Reshaping a nanobody against a thioredoxin domain protein

The target is a thioredoxin domain-containing protein from Pyrodictiaceae: MPFKPSTIQEFENMLKKKRVVLALYYREGERHSTYIRELAESLKLNIEPSIPILLVDVSRLEEVRDKYGVTSVPRLQLFLDGNVVWEQLGVLGTISADKEAIRFGIRESLRKQGYTLKDLGIRVYF

The starting nanobody, numbered sequentially along its chain, is: DVQLVESGGGLVQPGGSLRLSCAASESSFSIPYMAWYRQGPGEQRELVAVIFRGNRKLYADSVKGRFTISRDNAKNMVYLLMSNLRPEDTAVYYCNRGVNSPWGQGTQVTVSS

Predicted structure:
């Protein structure tokens, strides 16, 4: 199961541990909450431990919601060195499509910042 | 930063087609990724299609096979060709680049018999 931070301190400590981190945001009881958890669990095999996944229920972590501008869910944010460098609002709705969107989102956003995954010492398995 | 202007919406009968356009206000490098969203009456904004640099295209399941996203990098344009339109496709359509990309006014698509 992907890491579910209990506090903003736990969330931000993870942003300091690894250069690249992916956060998935949901609200428990809303339409996509089960799908986001399923997506996160499946995606773990593709990107962890190199890219940690943070699974965030915004109803329990309002401080993270507010600080990181999560005005709607479901939402994905990719962090590089603690800064949001890519964001997807919503989901495409199938595991395969959303994994491919995440694969490309990671690659293209890091390239825009001047990095390849190899430059960062990151291996992923899509 | 970059201004995004949506256009091409209108009133169309079920089964009809429309092409939406998204114009970027700045000429720059290839647009790294762009997405189309829609918001129906009383609904949350939902992701419809994504195009990445290198022309990889991905779609929401509800529109796959009916909608086509494309881009013209020389003109800083992204398009959404919508075919076989249904009443449930009625929405304001927006393009957006994600981080640091404010929402435009959108373009209304109405599918009504």
């Amino acid at each position: 199961m992907p890491f579910k931070p209990s506090t903003i301190q736990e969330f931000e400590n993870m942003l300091k541990k690894k250069r690249v981190v992916l956060a998935l945001y949901y609200r428990e009881g809303e339409r996509h909450s089960t799908y986001i958890r399923e997506l996160a669990e499946s995606l773990k095999l593709n990107i962890e431990p190199s890219i940690p996944i943070l699974l965030v229920d915004v109803s329990r972590l309002e401080e993270v919601r507010d600080k990181y501008g999560v005005t709607s869910v479901p939402r994905l944010q990719l962090f590089l060195d603690g800064n949001v460098v890519w964001e997807q609002l919503g989901v495409l709705g199938t595991i395969s499509a959303d994994k491919e969107a995440i694969r490309f989102g990671i690659r293209e956003s890091l390239r825009k910042q001047g990095y390849t995954l190899k430059d960062l010492g990151i291996r992923v398995y899509f | 930063d970059v201004q995004l202007v949506e256009s091409g919406g209108g009133l169309v009968q079920p089964g009809g087609s429309l092409r939406l356009s998204c114009a970027a206000s700045e000429s720059s490098f290839s647009i790294p990724y762009m997405a189309w969203y829609r918001q129906g009456p009383g609904e949350q904004r939902e992701l419809v299609a994504v195009i990445f640099r290198g022309n990889r295209k991905l779609y929401a399941d509800s529109v796959k096979g009916r909608f086509t996203i494309s881009r013209d990098n020389a003109k800083n344009m992204v398009y959404l060709l919508m075919s076989n339109l249904r009443p449930e496709d009625t929405a304001v359509y927006y393009c957006n680049r994600g981080v640091n990309s404010p929402w435009g006014q959108g373009t209304q698509v109405t599918v009504s018999s």

All structures and binding effects here are computed predictions, not experimental findings.

The first trial applies P32Y+R53E, in the binder's CDR1 and CDR2 loops, and predicted binding weakens. P32 rests against the target's K112, a contact tyrosine does not keep. R53 forms a salt bridge with the target's E108 while sitting near its positively charged R111. Glutamate reverses that arrangement, pairing with R111 but facing a like charge at E108. The starting design stays.

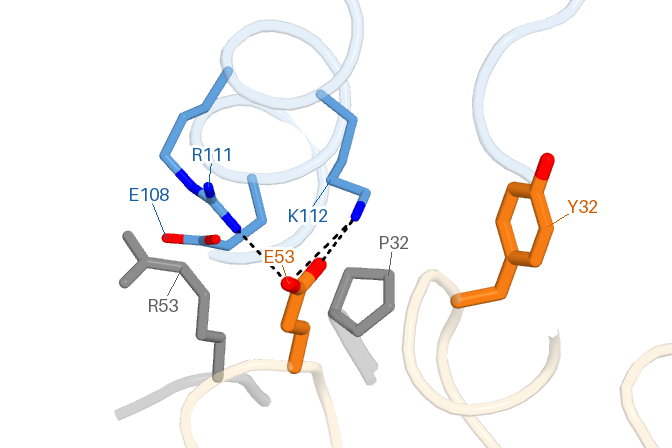
R53E and P32Y near the target's E108, R111 and K112, with old side chains in gray, new ones in orange and target residues in blue. In every panel, a dashed line is a polar contact in that particular model; the text counts only contacts that most of the models share.

The modelled grip of the R53K+L58S variant, altered in CDR2, loosens sharply. Lysine keeps the positive charge but makes no lasting contact with the target. L58 lies against the target's L92, E100 and A101, whereas the small, polar serine only grazes L92 and A97. The binder also shifts, and its framework L47 leaves the target's G90 and V91.

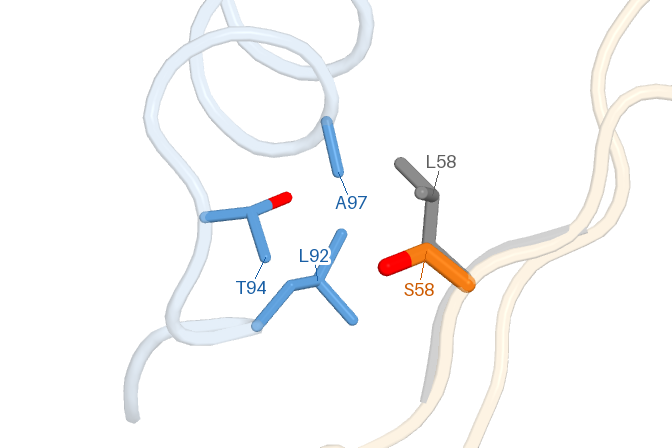
L58S beside the target's L92, T94 and A97, with the old binder laid onto the new pose.

The R56K+N100G pair, in CDR2 and CDR3, boosts predicted affinity. Lysine stays against the target's F104 but gives up arginine's salt bridge to the target's E100. Neither residue at binder position 100 makes steady contact. Elsewhere, the binder's Y33 gains packing and a hydrogen bond with the target's Q88, which may explain the improvement. Both substitutions are carried forward as the best design so far.

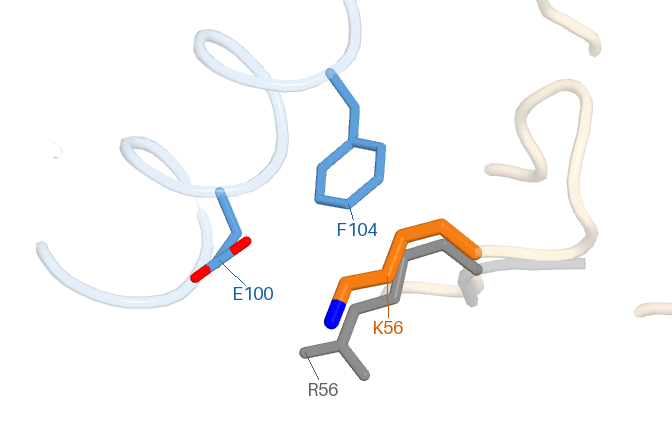
R56K next to the target's E100 and F104.

Here's my read on P32T+L58T: probably a large loss in affinity. Threonine 32 trades the target's K112 for F104 while keeping E108. Threonine 58 reaches only the target's A97, abandoning leucine's patch around L92 and A101. The pose shifts, and the binder's Y33 and Y37 lose hydrogen bonds to the target's Q88 and L89. A short polar side chain again looks like a poor replacement for L58.

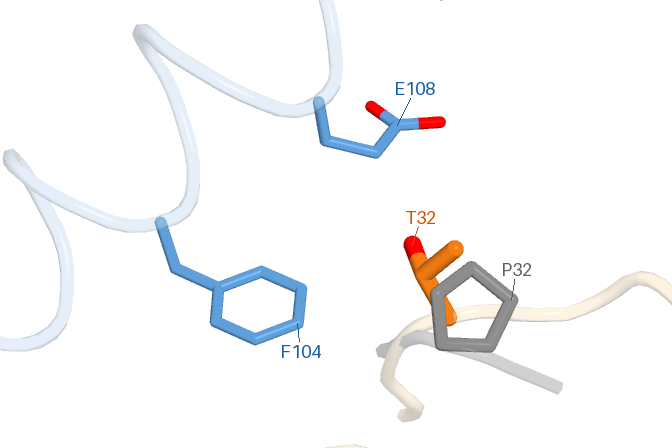
P32T with the target's F104 and E108, the old binder overlaid on the new pose.

When R53Q+G98A is applied, binding should weaken. Neutral glutamine cannot form a salt bridge with the target's E108, leaving a backbone hydrogen bond in its place. In CDR3, alanine keeps glycine's backbone bond to the target's E87 and adds contact with W86. That addition comes alongside the loss of the hydrogen bond from the binder's Y37 to the target's L89 backbone.

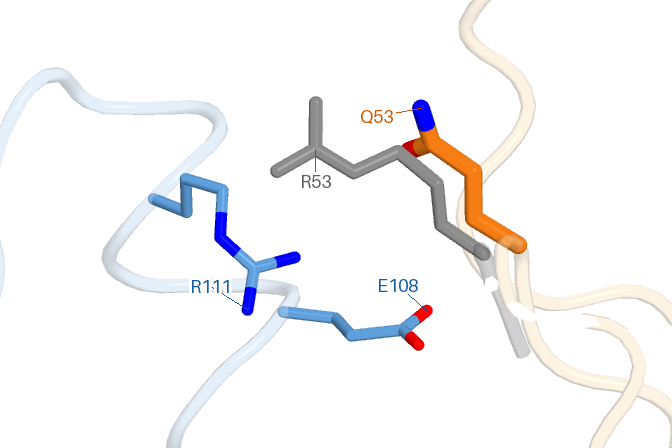
R53Q near the target's E108 and R111.

The predicted grip of the P32T+Y33F variant, changed within CDR1, loosens greatly. Phenylalanine lacks tyrosine's hydroxyl, and the hydrogen bond to the target's Q88 disappears. The binder adopts a different pose, with F33 against the target's Q88, V91, L92 and A101, and T32 hydrogen bonded to W86. These contacts belong to a new arrangement, so they cannot be read as additions to the old one.

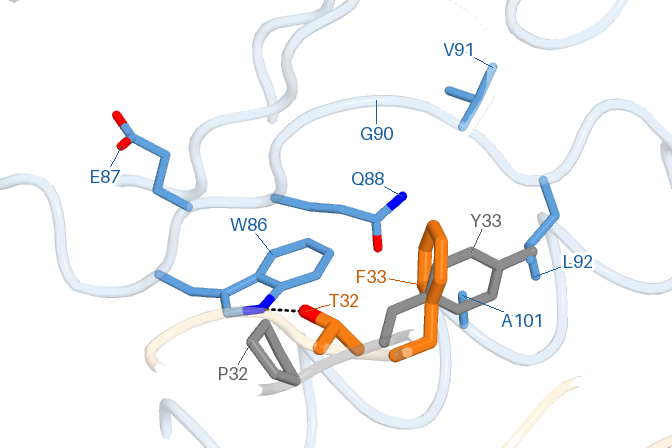
Y33F and P32T among the target's W86, Q88, V91, L92 and A101, with the old binder laid onto the new pose.

The R53H+K56Y combination severely compromises predicted affinity. Histidine, shorter than arginine and mostly uncharged, only brushes the target's E108. Tyrosine 56 lies against the target's E100 and F104 but has no positive charge to offer the glutamate. The binder's neighboring F52 also loses the target's G105 and E108, suggesting that CDR2 sits less snugly on that helix.

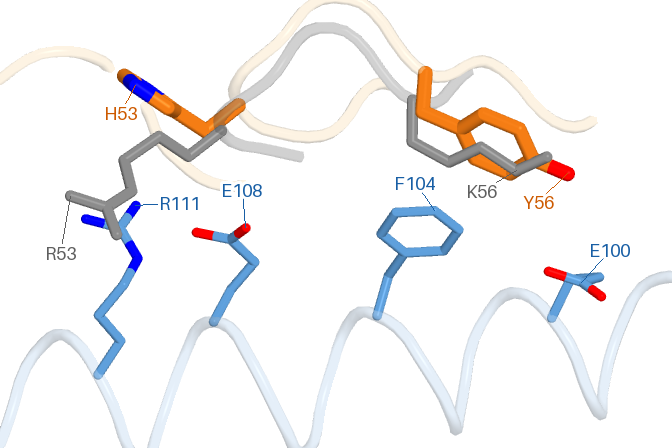
K56Y and R53H alongside the target's E100, F104, E108 and R111.

My read on V50F+Y59K, both in CDR2, is a probable steep drop in affinity. V50 hardly reaches the target's Q88, while phenylalanine meets Q88, L92 and A101. Position 59 stays marginal either way. Meanwhile the binder's Y33 loses Q88 and its P32 loses the target's K112. The larger ring may crowd its neighbors more than it fills useful space.

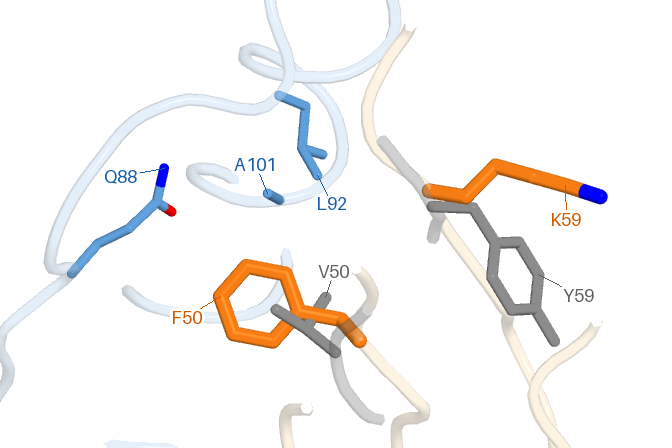
V50F and Y59K with the target's Q88, L92 and A101.

With Y33S+Y59I applied, the hold on the target should weaken. Serine gives up tyrosine's contacts with the target's W86 and Q88, and isoleucine, like Y59, only skims the target's L92. The binder's Y37 also loses its hydrogen bond to the target's L89. In this design, removing the ring seems to leave that strand less well held.

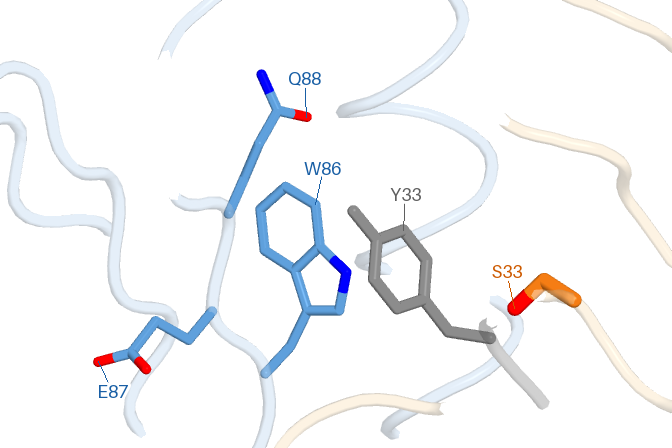
Y33S beside the target's W86, E87 and Q88.

The computed grip of the P32I+Y59P variant loosens. The binder docks differently, with isoleucine 32 against the target's W86 and F104 instead of E108 and K112. Proline 59 has no steady contact. Both substitutions add or remove a proline, which restricts backbone shape, so altered loop geometry could be behind the move.

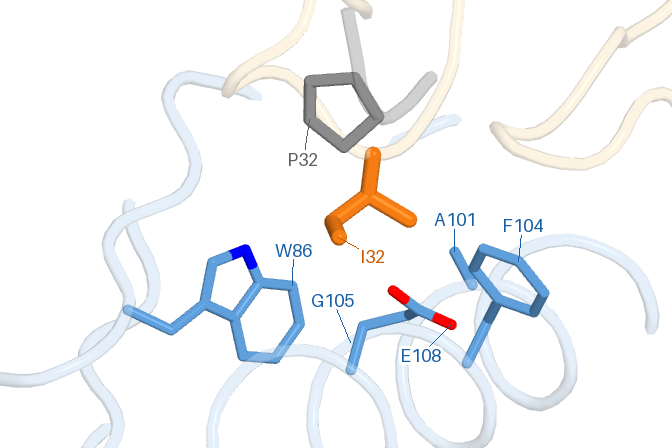
P32I near the target's W86, F104 and E108, the old binder overlaid on the new pose.

The Y33V+R53D pair compromises predicted affinity. Valine retains contact with the target's W86 but loses Q88, having no hydroxyl to bond with it. Aspartate behaves as glutamate did, bridging to the target's R111 while sitting close to the negative E108. Once more, a design with an acid at binder position 53 falls behind.

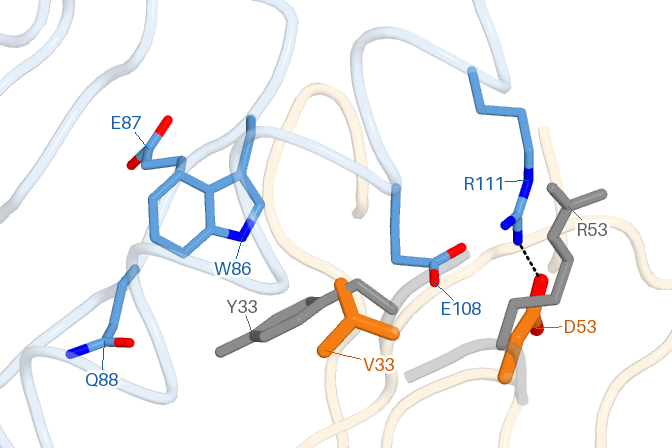
R53D and Y33V with the target's W86, Q88, E108 and R111.

Here's my read on G98L+V99S, in CDR3: probably a gain in affinity. Glycine's backbone bonds to the target's E87, whereas leucine's bonds to L89, and its side chain covers W86 and Q88. Serine leaves valine's place by the target's V85 and W86, lying against E87 and making a backbone hydrogen bond to R75. The binder's Y33 loses Q88, but its K56 gains a salt bridge to the target's E100. CDR3 appears to fit the strand better this way, and both substitutions join the best design so far.

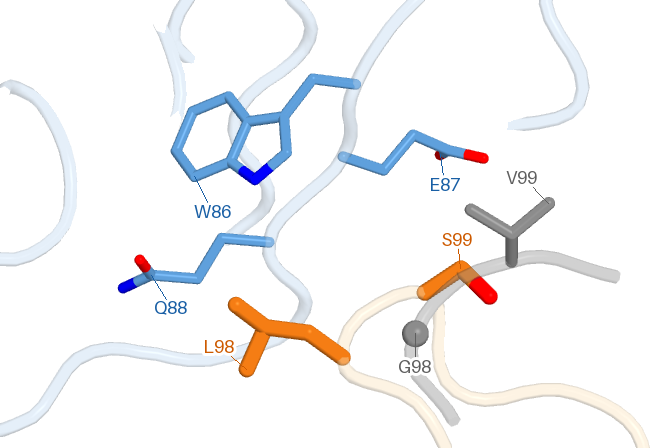
V99S and G98L along the target's W86, E87 and Q88, with the old binder laid onto the new pose.

When R53K+G100L is applied, binding should weaken considerably. Lysine again fails to keep the salt bridge to the target's E108. Leucine 100 offers only a glancing touch on the target's E87, and the hydrogen bonds from the binder's L98 and S99 to the target's L89 and R75 vanish. Glycine's flexibility may be what lets CDR3 make them.

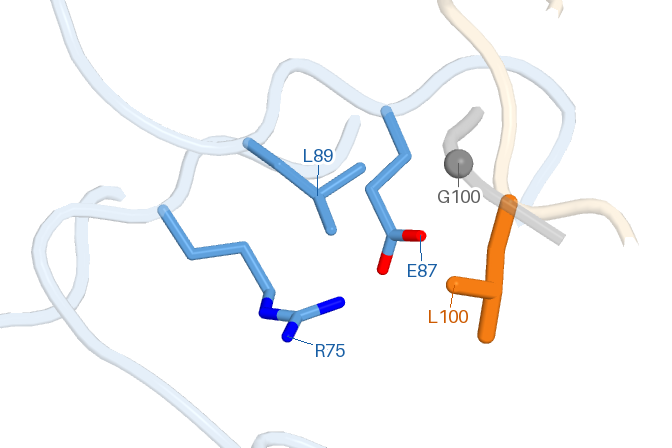
G100L near the target's R75, E87 and L89.

The modelled grip of the K56Y+G100M variant loosens markedly. Tyrosine still touches the target's E100 but cannot form lysine's salt bridge. Methionine finds no steady partner, and the same CDR3 hydrogen bonds to the target's L89 and R75 are lost. That repetition supports the idea that binder position 100 matters through loop shape.

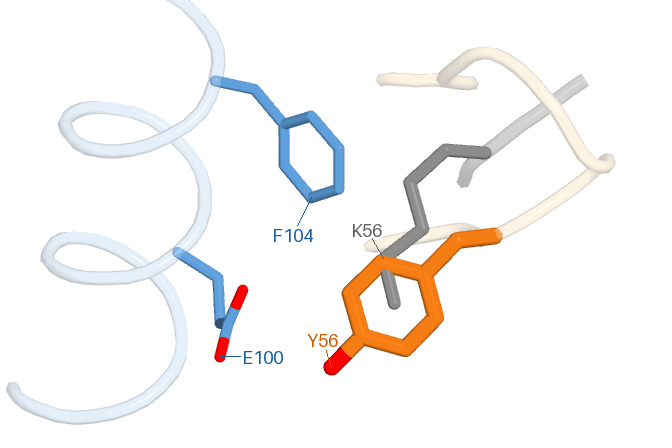
K56Y beside the target's E100 and F104.

The F52R+R53K combination cuts predicted affinity heavily. F52 lies on the target's A101 and F104, a nonpolar helix surface suited to an aromatic ring. Charged arginine keeps only F104, and lysine 53 again has no lasting contact. The pose shifts, and the binder's S99 loses its bond to the target's R75.

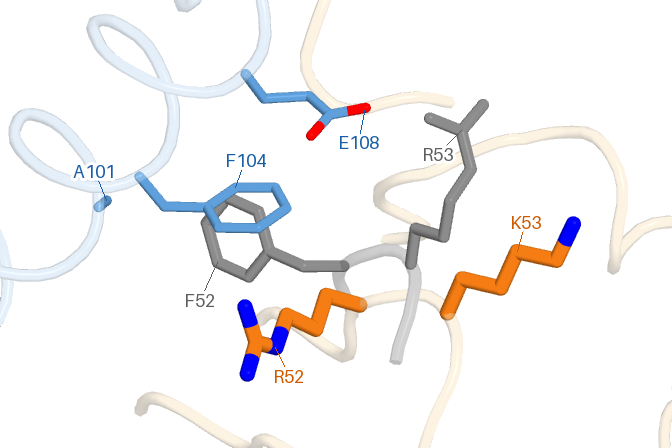
F52R and R53K facing the target's A101, F104 and E108.

My read on L58S+Y59F is probably a major loss in affinity. Serine makes hydrogen bonds to the target's E100 and the backbone of A97, but surrenders leucine's contact with L92 and A101. Phenylalanine 59 stays as peripheral as tyrosine. The likeliest reading is that polar bonds do not repay the lost hydrophobic packing.

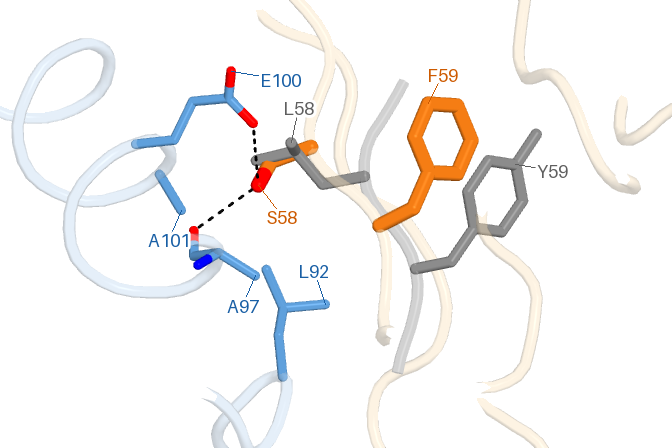
L58S and Y59F with the target's L92, A97, E100 and A101.

With Y33W+S99I applied, binding should become much weaker. Tryptophan keeps tyrosine's contacts with the target's W86 and E108 and adds F104. Isoleucine, however, only grazes W86 and E87, and serine's bond to the target's R75 is gone, as is the binder's L98 backbone bond to L89. Either bulkier residue could be unsettling CDR3.

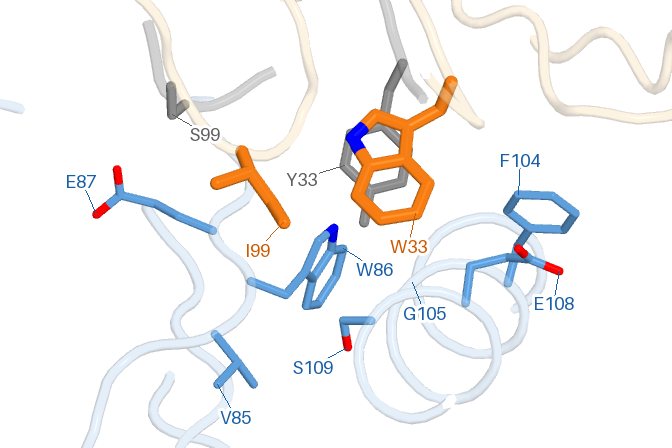
Y33W and S99I near the target's W86, E87, F104 and E108.

The predicted grip of the S28L+Y33S variant, altered in CDR1, tightens. Neither new residue makes steady contact, so tyrosine's packing against the target's W86 and E108 is lost. The binder's F52 picks up E108, while R53 loses its salt bridge there. These contacts do not explain the gain. Y33S was part of a losing pair earlier, but L98 now covers the target's W86 and Q88, perhaps making the ring dispensable. Both substitutions enter the best design so far.

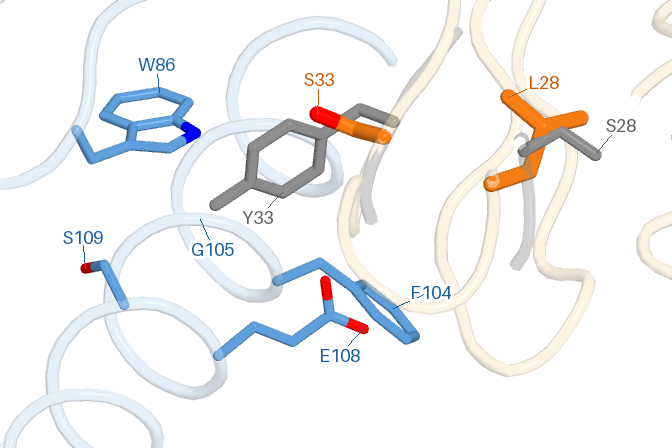
Y33S and S28L, with the target's W86, F104 and E108.

The S99H+G100L pair badly compromises predicted affinity. Histidine lies against the target's W86 and bonds to the E87 backbone in place of serine's link to R75, and leucine 100 also meets E87. The binder's L98 loses both W86 and its backbone bond to L89. R53 regains its salt bridge with the target's E108, evidently without making up for the rearranged CDR3.

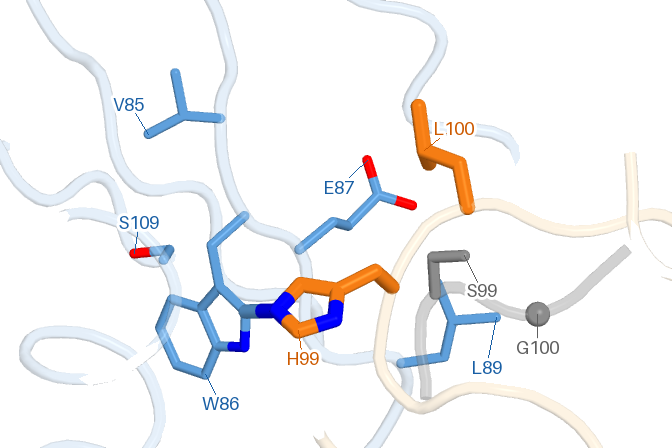
S99H and G100L along the target's V85, W86, E87 and L89.

The best design overall carries S28L+Y33S+R56K+G98L+V99S+N100G. It has a confidently modelled interface and is predicted to bind far better than the start: DVQLVESGGGLVQPGGSLRLSCAASESLFSIPSMAWYRQGPGEQRELVAVIFRGNKKLYADSVKGRFTISRDNAKNMVYLLMSNLRPEDTAVYYCNRLSGSPWGQGTQVTVSS

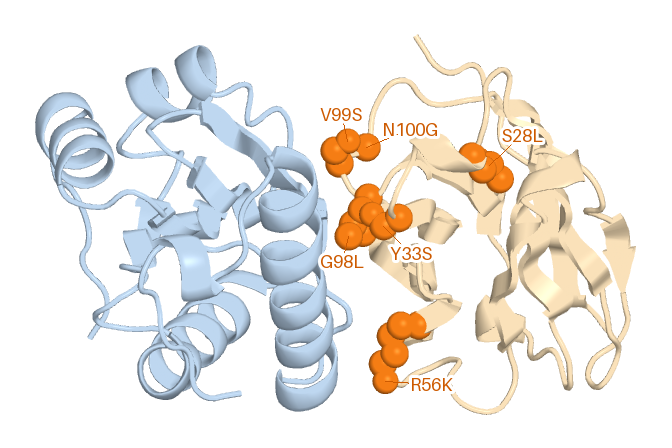
The final complex, with the target in pale blue, the binder in pale orange and side chains that differ from the start as orange spheres.

The predictions favor a binder that holds both the target's W86 to L92 stretch and the helix around A101 and F104. On the first, they favor hydrophobic L98 with its backbone bonded to the target's L89, small S99 reaching R75, and flexible G100 behind them. The framework helps too, with Y37 and W103 on the target's L89 and L47 along Q88 to L92, though none of these was varied. On the helix, they favor aromatic F52, hydrophobic L58, and lysine at 56 against the target's F104. Every design that replaced R53 fared worse, so arginine is the safer choice, even though the final model lacks its salt bridge.

The predictions disfavor small polar residues at binder position 58, bulk at 50, 99 or 100, tyrosine at 56, arginine at 52 and replacing P32. Position 33 can be small in the design with L98, S99 and L28. Because substitutions always came in pairs, each preference is an inference, but extra contacts repeatedly failed to help when the backbone hydrogen bonds to the target's L89 were lost.